The site's most distinctive residue was a helical glutamate, which the starting antibody's second heavy-chain CDR held through backbone hydrogen bonds. It belonged to a lysozyme inhibitor LprI-like N-terminal domain-containing protein from Gammaproteobacteria. The structures here were modeled, so every effect on binding is a prediction, not a measurement.

Target: MLPAVLSAGEDRCKDPITTPDINYCAYQEVLAAEEVMDRYLAASRERFAEEPEVVAAIDTAQESWLEYRDKHCGSVYTLWSGGSVRGLMANQCRLDSTEHRTYELWQAFLTFMDSTPPVLPEPKRDSE

Starting Fv: VH: EVQLVESGGVLVKPGGSLKLSCAASGFSFTSYKLSWVRQTPEKRLEWVATITAVTGKTYYTDDVKGRFTVSRDNARNNLFLQMSHLRSEDTGIYYCSRGGSQGALEFWGRGTTLTVSS VL: DIQMTQSPTSLSVSVGETVTITCRISENIDNLLAWYQQKEGKSPQLLVYAADRLFDGVPSRFSGSGSGTQYSLKINSLQSEDFGNYYCQHNYKDIITFGGGTKVEIK

Computed backbone of the complex, before any changes:
Amino acid sequence: MLPAVLSAGEDRCKDPITTPDINYCAYQEVLAAEEVMDRYLAASRERFAEEPEVVAAIDTAQESWLEYRDKHCGSVYTLWSGGSVRGLMANQCRLDSTEHRTYELWQAFLTFMDSTPPVLPEPKRDSE
Amino acid sequence: EVQLVESGGVLVKPGGSLKLSCAASGFSFTSYKLSWVRQTPEKRLEWVATITAVTGKTYYTDDVKGRFTVSRDNARNNLFLQMSHLRSEDTGIYYCSRGGSQGALEFWGRGTTLTVSS
Amino acid sequence: DIQMTQSPTSLSVSVGETVTITCRISENIDNLLAWYQQKEGKSPQLLVYAADRLFDGVPSRFSGSGSGTQYSLKINSLQSEDFGNYYCQHNYKDIITFGGGTKVEIK
Repeated sequence: MLPAVLSAGEDRCKDPITTPDINYCAYQEVLAAEEVMDRYLAASRERFAEEPEVVAAIDTAQESWLEYRDKHCGSVYTLWSGGSVRGLMANQCRLDSTEHRTYELWQAFLTFMDSTPPVLPEPKRDSE
Repeated sequence: EVQLVESGGVLVKPGGSLKLSCAASGFSFTSYKLSWVRQTPEKRLEWVATITAVTGKTYYTDDVKGRFTVSRDNARNNLFLQMSHLRSEDTGIYYCSRGGSQGALEFWGRGTTLTVSS
Repeated sequence: DIQMTQSPTSLSVSVGETVTITCRISENIDNLLAWYQQKEGKSPQLLVYAADRLFDGVPSRFSGSGSGTQYSLKINSLQSEDFGNYYCQHNYKDIITFGGGTKVEIK
């Protein structure tokens, strides 16, 4: 589930009707998801701070993933190129990809092999 | 909302040095490449430098290699351009910009003016 | 070095007219071509990226087209707020180049 309520004061996003409002609101959800991903990335880097080669590998993978997201969601935009919804579809792609990336970071770097609670809560997979 | 605010532009003599800053807010700073672009008095746009989001790899136009260094402080959401050996040809309005959207510069600051003159 | 030639250098047009600006590039690129608008006293603003993709918030009267070595920006039914300077830009292997600009002014 994408949250139906964006940050306070965003009356454009309660029931967006025009294409510009719909696209704006989809982008705001991407921004919120990116902030969550940043928190999980930062926690991953902090946990392994005493192993600089691990941090460098995390950073390299993250940079490559950013490029992947741009190209993949660009291909989704191209798929929908004949329709007015192409901007929305590309932003939905970016949102889904970003939420999944947060889960990947959590699963790989913020959990333990035993019953120790994870460093951060399991992030939601997909908008439910 | 995305905001980029440049500062540090002043009058400098040829051969001088100067550091420009760009304060960013309203977006995930570590999710985006950042660039410096300058606009000459003749209104031409000239790309100066780009720095990648996470690894900090840098790219420069040939004219500024060895004289300019781009850097970023991801903890404080700041982009910098350290300039040395300034020439009159470096005069212009310096914009910082946020990259994305397949190589485009999506958002631009208001710019800061550098004048290099004796 | 990729050379870009933007034409025309200037246009004098009336509100409601259709405007086409062209950007030619010395080498074939992967359609990583963008268009910017700069109004007097303001910073540039992105209009079109990847040759034909309209940036969020940009009116639908703007459109981009082209591939390979030739690209165009079209403004259908130009509005009074559309006067200003327009620039093309490519990004190829992290090298960015801008066209020389086109001034669109009121007739």

H: and L: mark the antibody's heavy and light chains, and unprefixed residues are the target's. Numbering runs sequentially along each chain. That glutamate was E63; elsewhere, CDR-H1 met E34 and D38, CDR-H3 reached Y27 and D70, and CDR-L2 lay against G74 and Y77. Each design was compared with the parent, meaning the best design up to that point.

H:Q102->Y, in CDR-H3, ranked lower. The glutamine's backbone had hydrogen-bonded to D70, whereas the tyrosine lay against G74 without that bond. The ring probably displaced the loop from a useful polar contact.

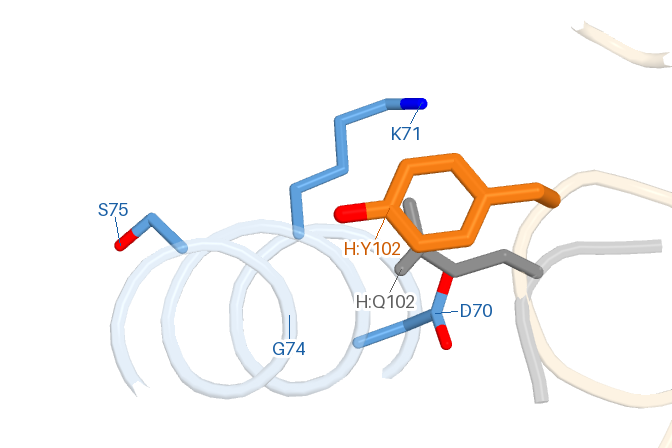
H:Q102->Y near D70 and G74, with the old side chain gray, the new one orange and target residues blue. Only one of the repeated predictions is pictured each time, with dashes for its possible hydrogen bonds; the text follows the consensus of the predictions, so the two can differ.

L:R53->W, in CDR-L2, ranked higher and became the parent. Tryptophan gave up arginine's hydrogen bonds to T78 and the G74 backbone but still packed against G74 and Y77. Meanwhile H:S101 gained a hydrogen bond to R94, and H:Q102 bonded more extensively to D70. Glycine leaves a helix surface open, which plausibly suited a flat ring beside Y77.

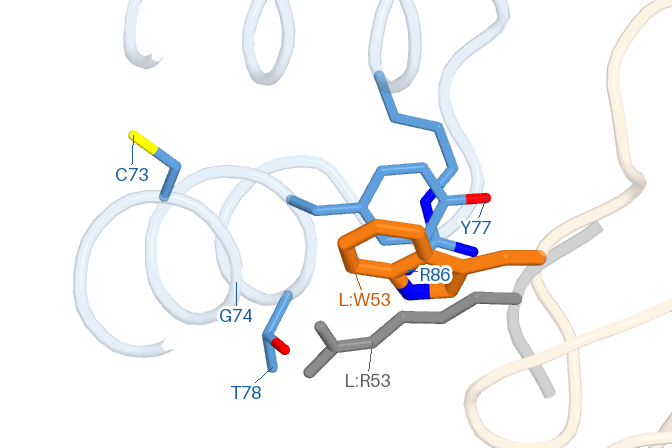
L:R53->W beside G74, Y77 and T78.

With H:S31->W in CDR-H1, the design ranked far lower. Serine had only grazed E34, M37 and L66. Tryptophan pressed against D38 and L66, the antibody shifted, and H:T30 lost its bond to D38 while H:S28 and H:Y32 stopped packing on E34. There was apparently too little room for the ring.

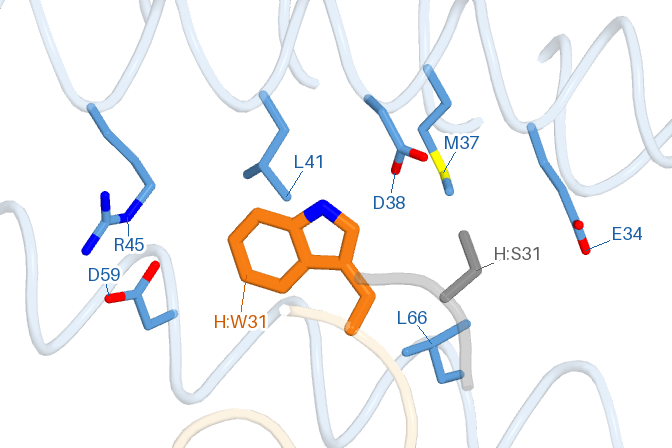
H:S31->W among E34, M37, D38 and L66.

Next door, H:Y32->G left the ranking about level. Tyrosine had packed and hydrogen-bonded with E34, while glycine made no lasting contact. The pose moved, costing the H:K33 salt bridge to E67 and the H:A53 bond to E63. However, H:S31 and H:R98 took up E34 and H:T52 bonded to E63, which may have compensated. The parent kept its tyrosine.

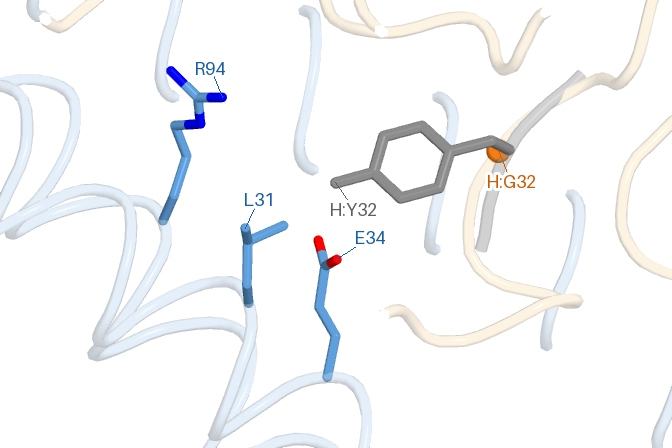
H:Y32->G near L31 and E34.

H:A53->I, in CDR-H2, ranked much lower. Alanine's backbone bond to E63 gave way to isoleucine packing on L66, and H:T55 came off D59. Since the previous design had shed that same bond without penalty, crowding by the branched side chain seemed the likelier cause.

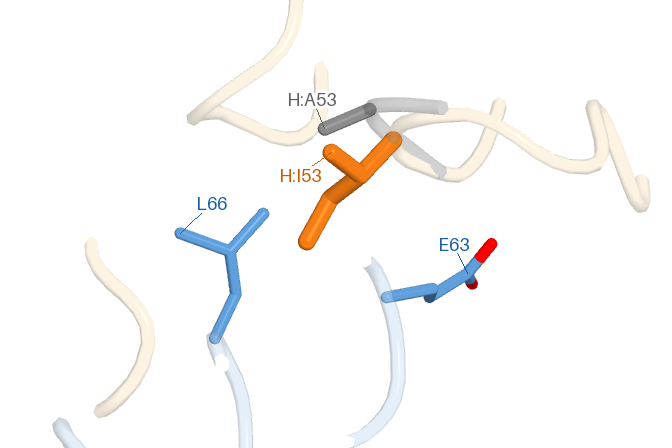
H:A53->I beside E63 and L66.

The pair H:T30->A and H:T52->I also ranked far lower. In the parent, H:T30 had hydrogen-bonded to D38 and H:T52 had rested against E63. Both changes removed a hydroxyl beside an acid, but the complex could not be modeled reliably, and neither could be blamed individually.

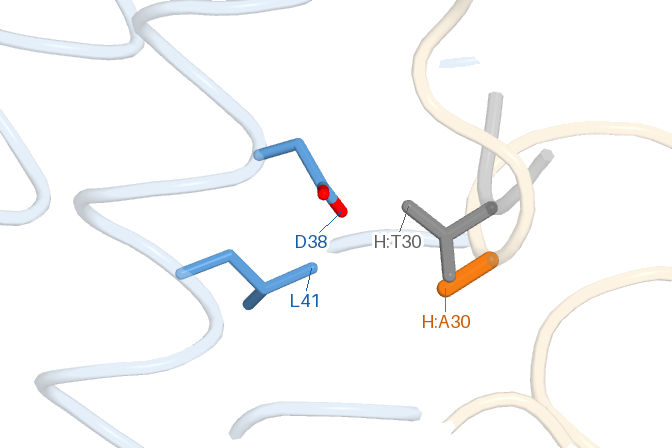
H:T30->A near D38 and L41.

L:L54->A made no real difference to the ranking and was not kept. Leucine and alanine each just brushed Y77, suggesting that this CDR-L2 side chain contributed little.

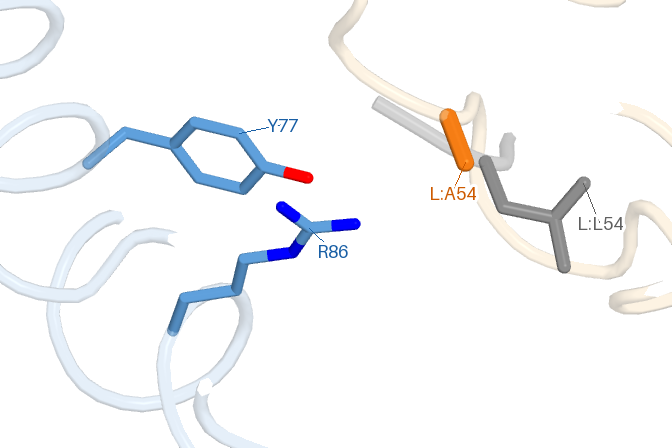
L:L54->A near Y77 and R86.

Back in CDR-H3, H:S101->Y ranked higher and was carried forward. Serine had offered a hydrogen bond to R94. Tyrosine instead packed against R94 and D70 and reached E34 with a hydrogen bond. A ring tipped with a hydroxyl likely fitted well here because it could cover the stems of charged side chains while still pairing with an acid.

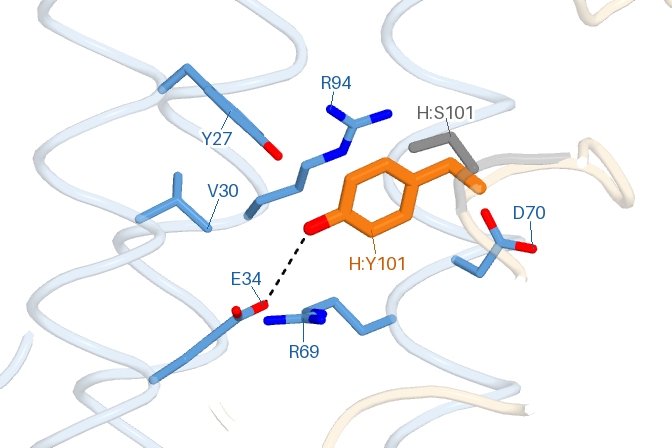
H:S101->Y among E34, D70 and R94.

L:F55->M ranked about even, so the parent stood. Neither residue at this CDR-L2 position held a contact with the target. Around it, H:E106 gained a hydrogen bond to Y27, L:Y49 gained one to R94, and L:D52 bonded to Y77 through its side chain instead of its backbone, with no clear net benefit.

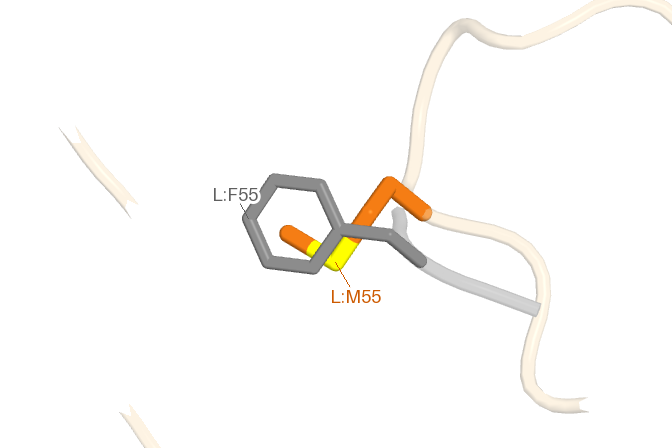
L:F55->M, with no target residue close enough to draw.

Combining H:R98->K with L:L32->E left the ranking essentially unchanged, and the pair was not adopted. At the base of CDR-H3, lysine only skimmed Y27, which arginine had hydrogen-bonded, though H:E106 now bonded to it. In CDR-L1, where leucine had made no stable contact, glutamate formed a salt bridge with K71 but sat near the like-charged D70. Those effects may have canceled.

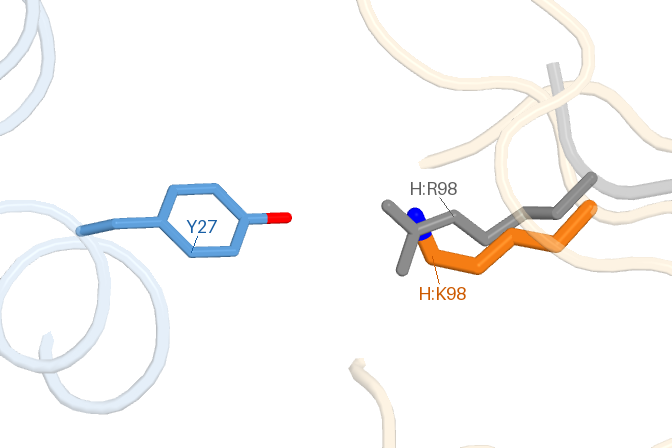
H:R98->K beside Y27.

H:A53->D together with H:V54->A ranked far lower. Aspartate touched L66, lost alanine's backbone bond to E63 and put a negative charge beside that acid. At H:54, alanine retained valine's contacts with D59 and E63 but lost Q62, and H:T55 again left D59. Repulsion, crowding and reduced packing were all plausible, and this design could not separate them.

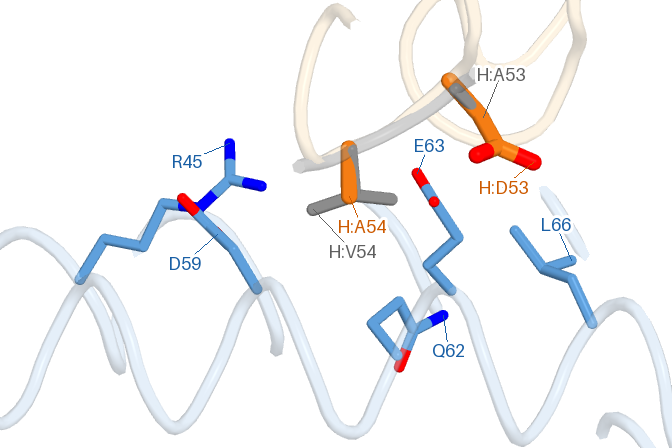
H:A53->D and H:V54->A near D59, Q62, E63 and L66.

A design carrying H:S31->Y and L:Y49->W ranked far below the parent. The serine had lightly touched E34, M37 and L66, and the framework tyrosine had just reached R94. No dependable binding pose emerged. The earlier tryptophan result made bulk at H:31 a suspect, but the light-chain change was never tested alone.

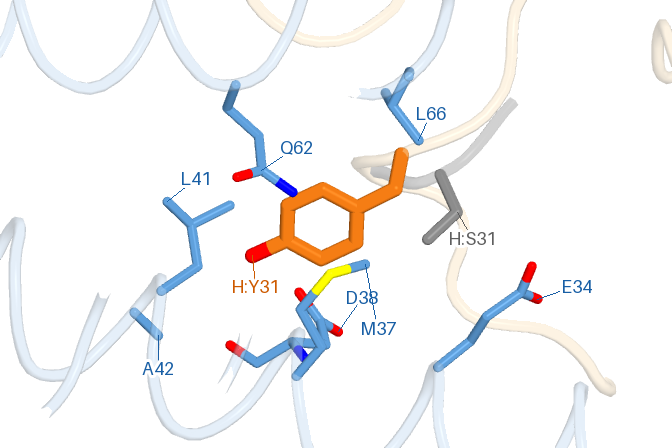
H:S31->Y near E34, M37, D38 and L66, with the variant laid onto the parent's pose.

Paired with each other, H:R98->K and L:F55->M ranked higher, giving a new parent. Lysine again traded arginine's Y27 bond for a glancing touch, and methionine, like phenylalanine, stayed off the target. H:Y101 now packed on Y27, H:E106 bonded to Y27 and L:Y49 bonded to R94, while L:D52 lost its backbone bond to Y77. Each change had appeared in a neutral design before, so the gain may have come from the two jointly settling their neighbors, though lysine was never tried alone.

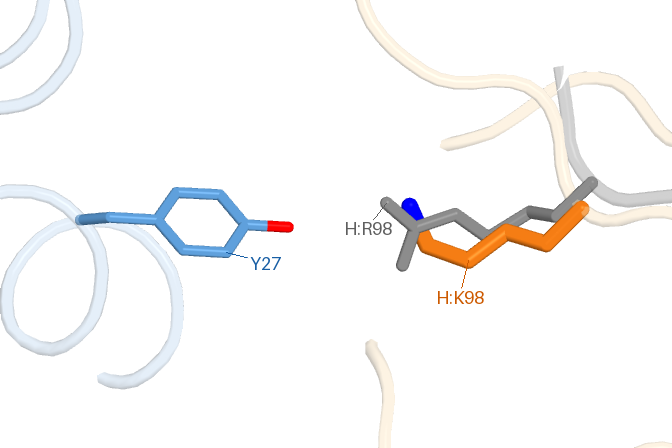
H:R98->K next to Y27.

L:W53->F ranked on a par with the parent. Tryptophan by now covered Y77, G87, A90 and R94, while phenylalanine reached only Y77 and G87. Bonds from H:Q102 to D70 and from L:Y49 to R94 were also lost. The smaller ring apparently sufficed, though the contacts did not explain why the losses cost so little. Tryptophan stayed.

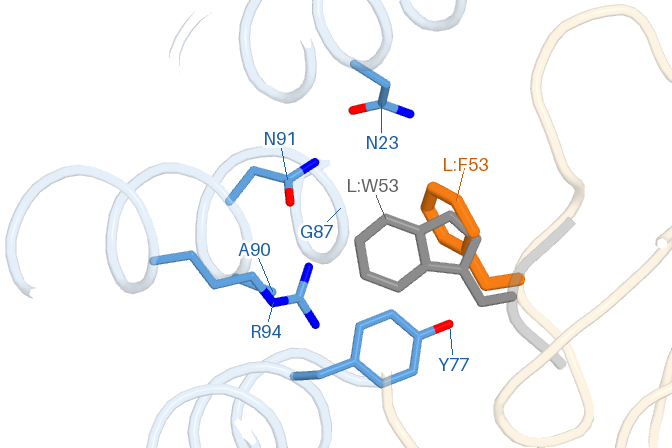
L:W53->F among Y77, G87, A90 and R94.

The ranking hardly moved with H:E106->F in CDR-H3, and glutamate was retained. Its hydrogen bond to Y27 became a faint contact from the ring, so that bond looked dispensable.

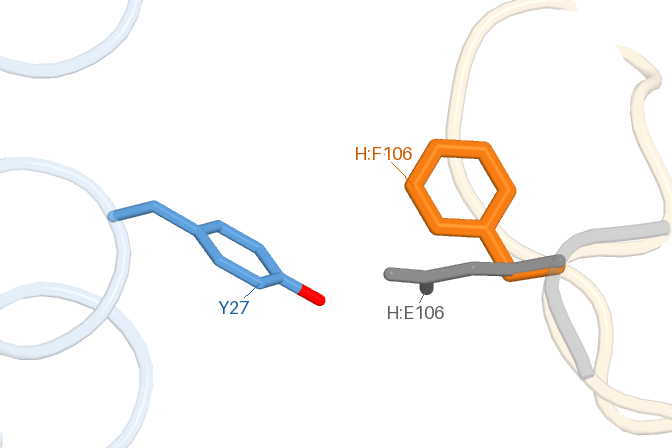
H:E106->F beside Y27.

H:K98->S ranked lower. Lysine had scarcely touched Y27, and serine made no steady contact. Although CDR-H1 gained contacts with E34, H:Y101 left Y27, H:T52 lost its bond to E63, and L:D56 lost a salt bridge to R12. A long, basic residue here may have supported the surrounding loops.

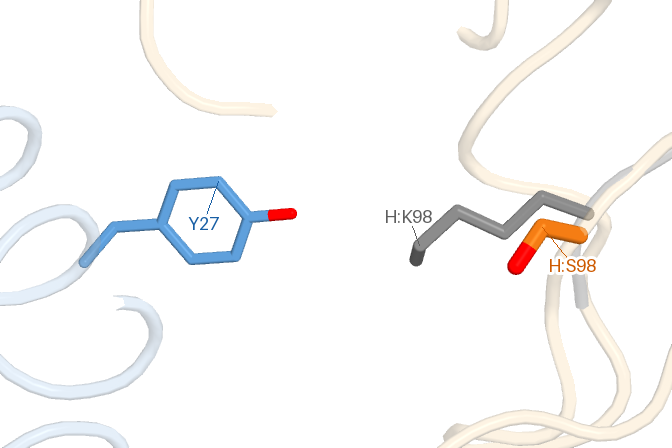
H:K98->S near Y27.

The best design overall therefore carried L:R53->W, H:S101->Y, H:R98->K and L:F55->M. It ranked far higher than the start, with a confidently predicted interface.

Final Fv: VH: EVQLVESGGVLVKPGGSLKLSCAASGFSFTSYKLSWVRQTPEKRLEWVATITAVTGKTYYTDDVKGRFTVSRDNARNNLFLQMSHLRSEDTGIYYCSKGGYQGALEFWGRGTTLTVSS VL: DIQMTQSPTSLSVSVGETVTITCRISENIDNLLAWYQQKEGKSPQLLVYAADWLMDGVPSRFSGSGSGTQYSLKINSLQSEDFGNYYCQHNYKDIITFGGGTKVEIK

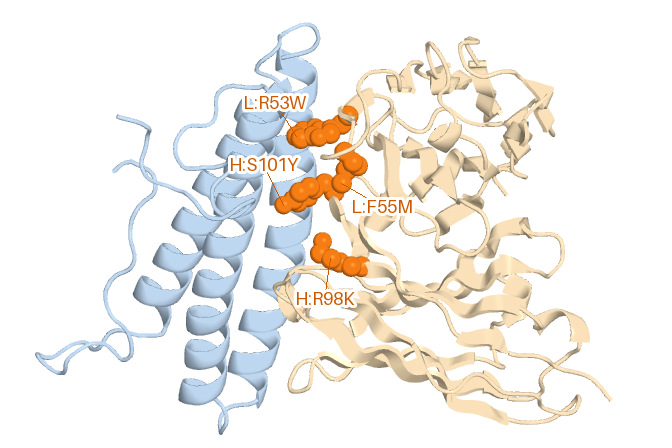
The whole final complex, with the target pale blue, the antibody pale orange and side chains that differ from the start as orange spheres.

For this target, the predictions favored aromatics in two places: tryptophan or phenylalanine at L:53 against Y77 and G87, and tyrosine at H:101 against Y27 and R94. They favored keeping glutamine at H:102 for D70 and a long, basic side chain at H:98, best as lysine paired with L:M55.

Along the acidic face, the best model used small hydroxyl residues, with H:S28 and H:T30 at D38 and H:T52 and H:T55 at E63, while H:V54 packed on D59, Q62 and E63. Salt bridges joined H:K33 to E67, L:D52 to R86 and L:D56 to R12. H:32, H:106 and L:54 tolerated the replacements tried. The predictions argued against bulk at H:31 or H:53, tyrosine at H:102, serine at H:98 and, less certainly, an added negative charge beside E63.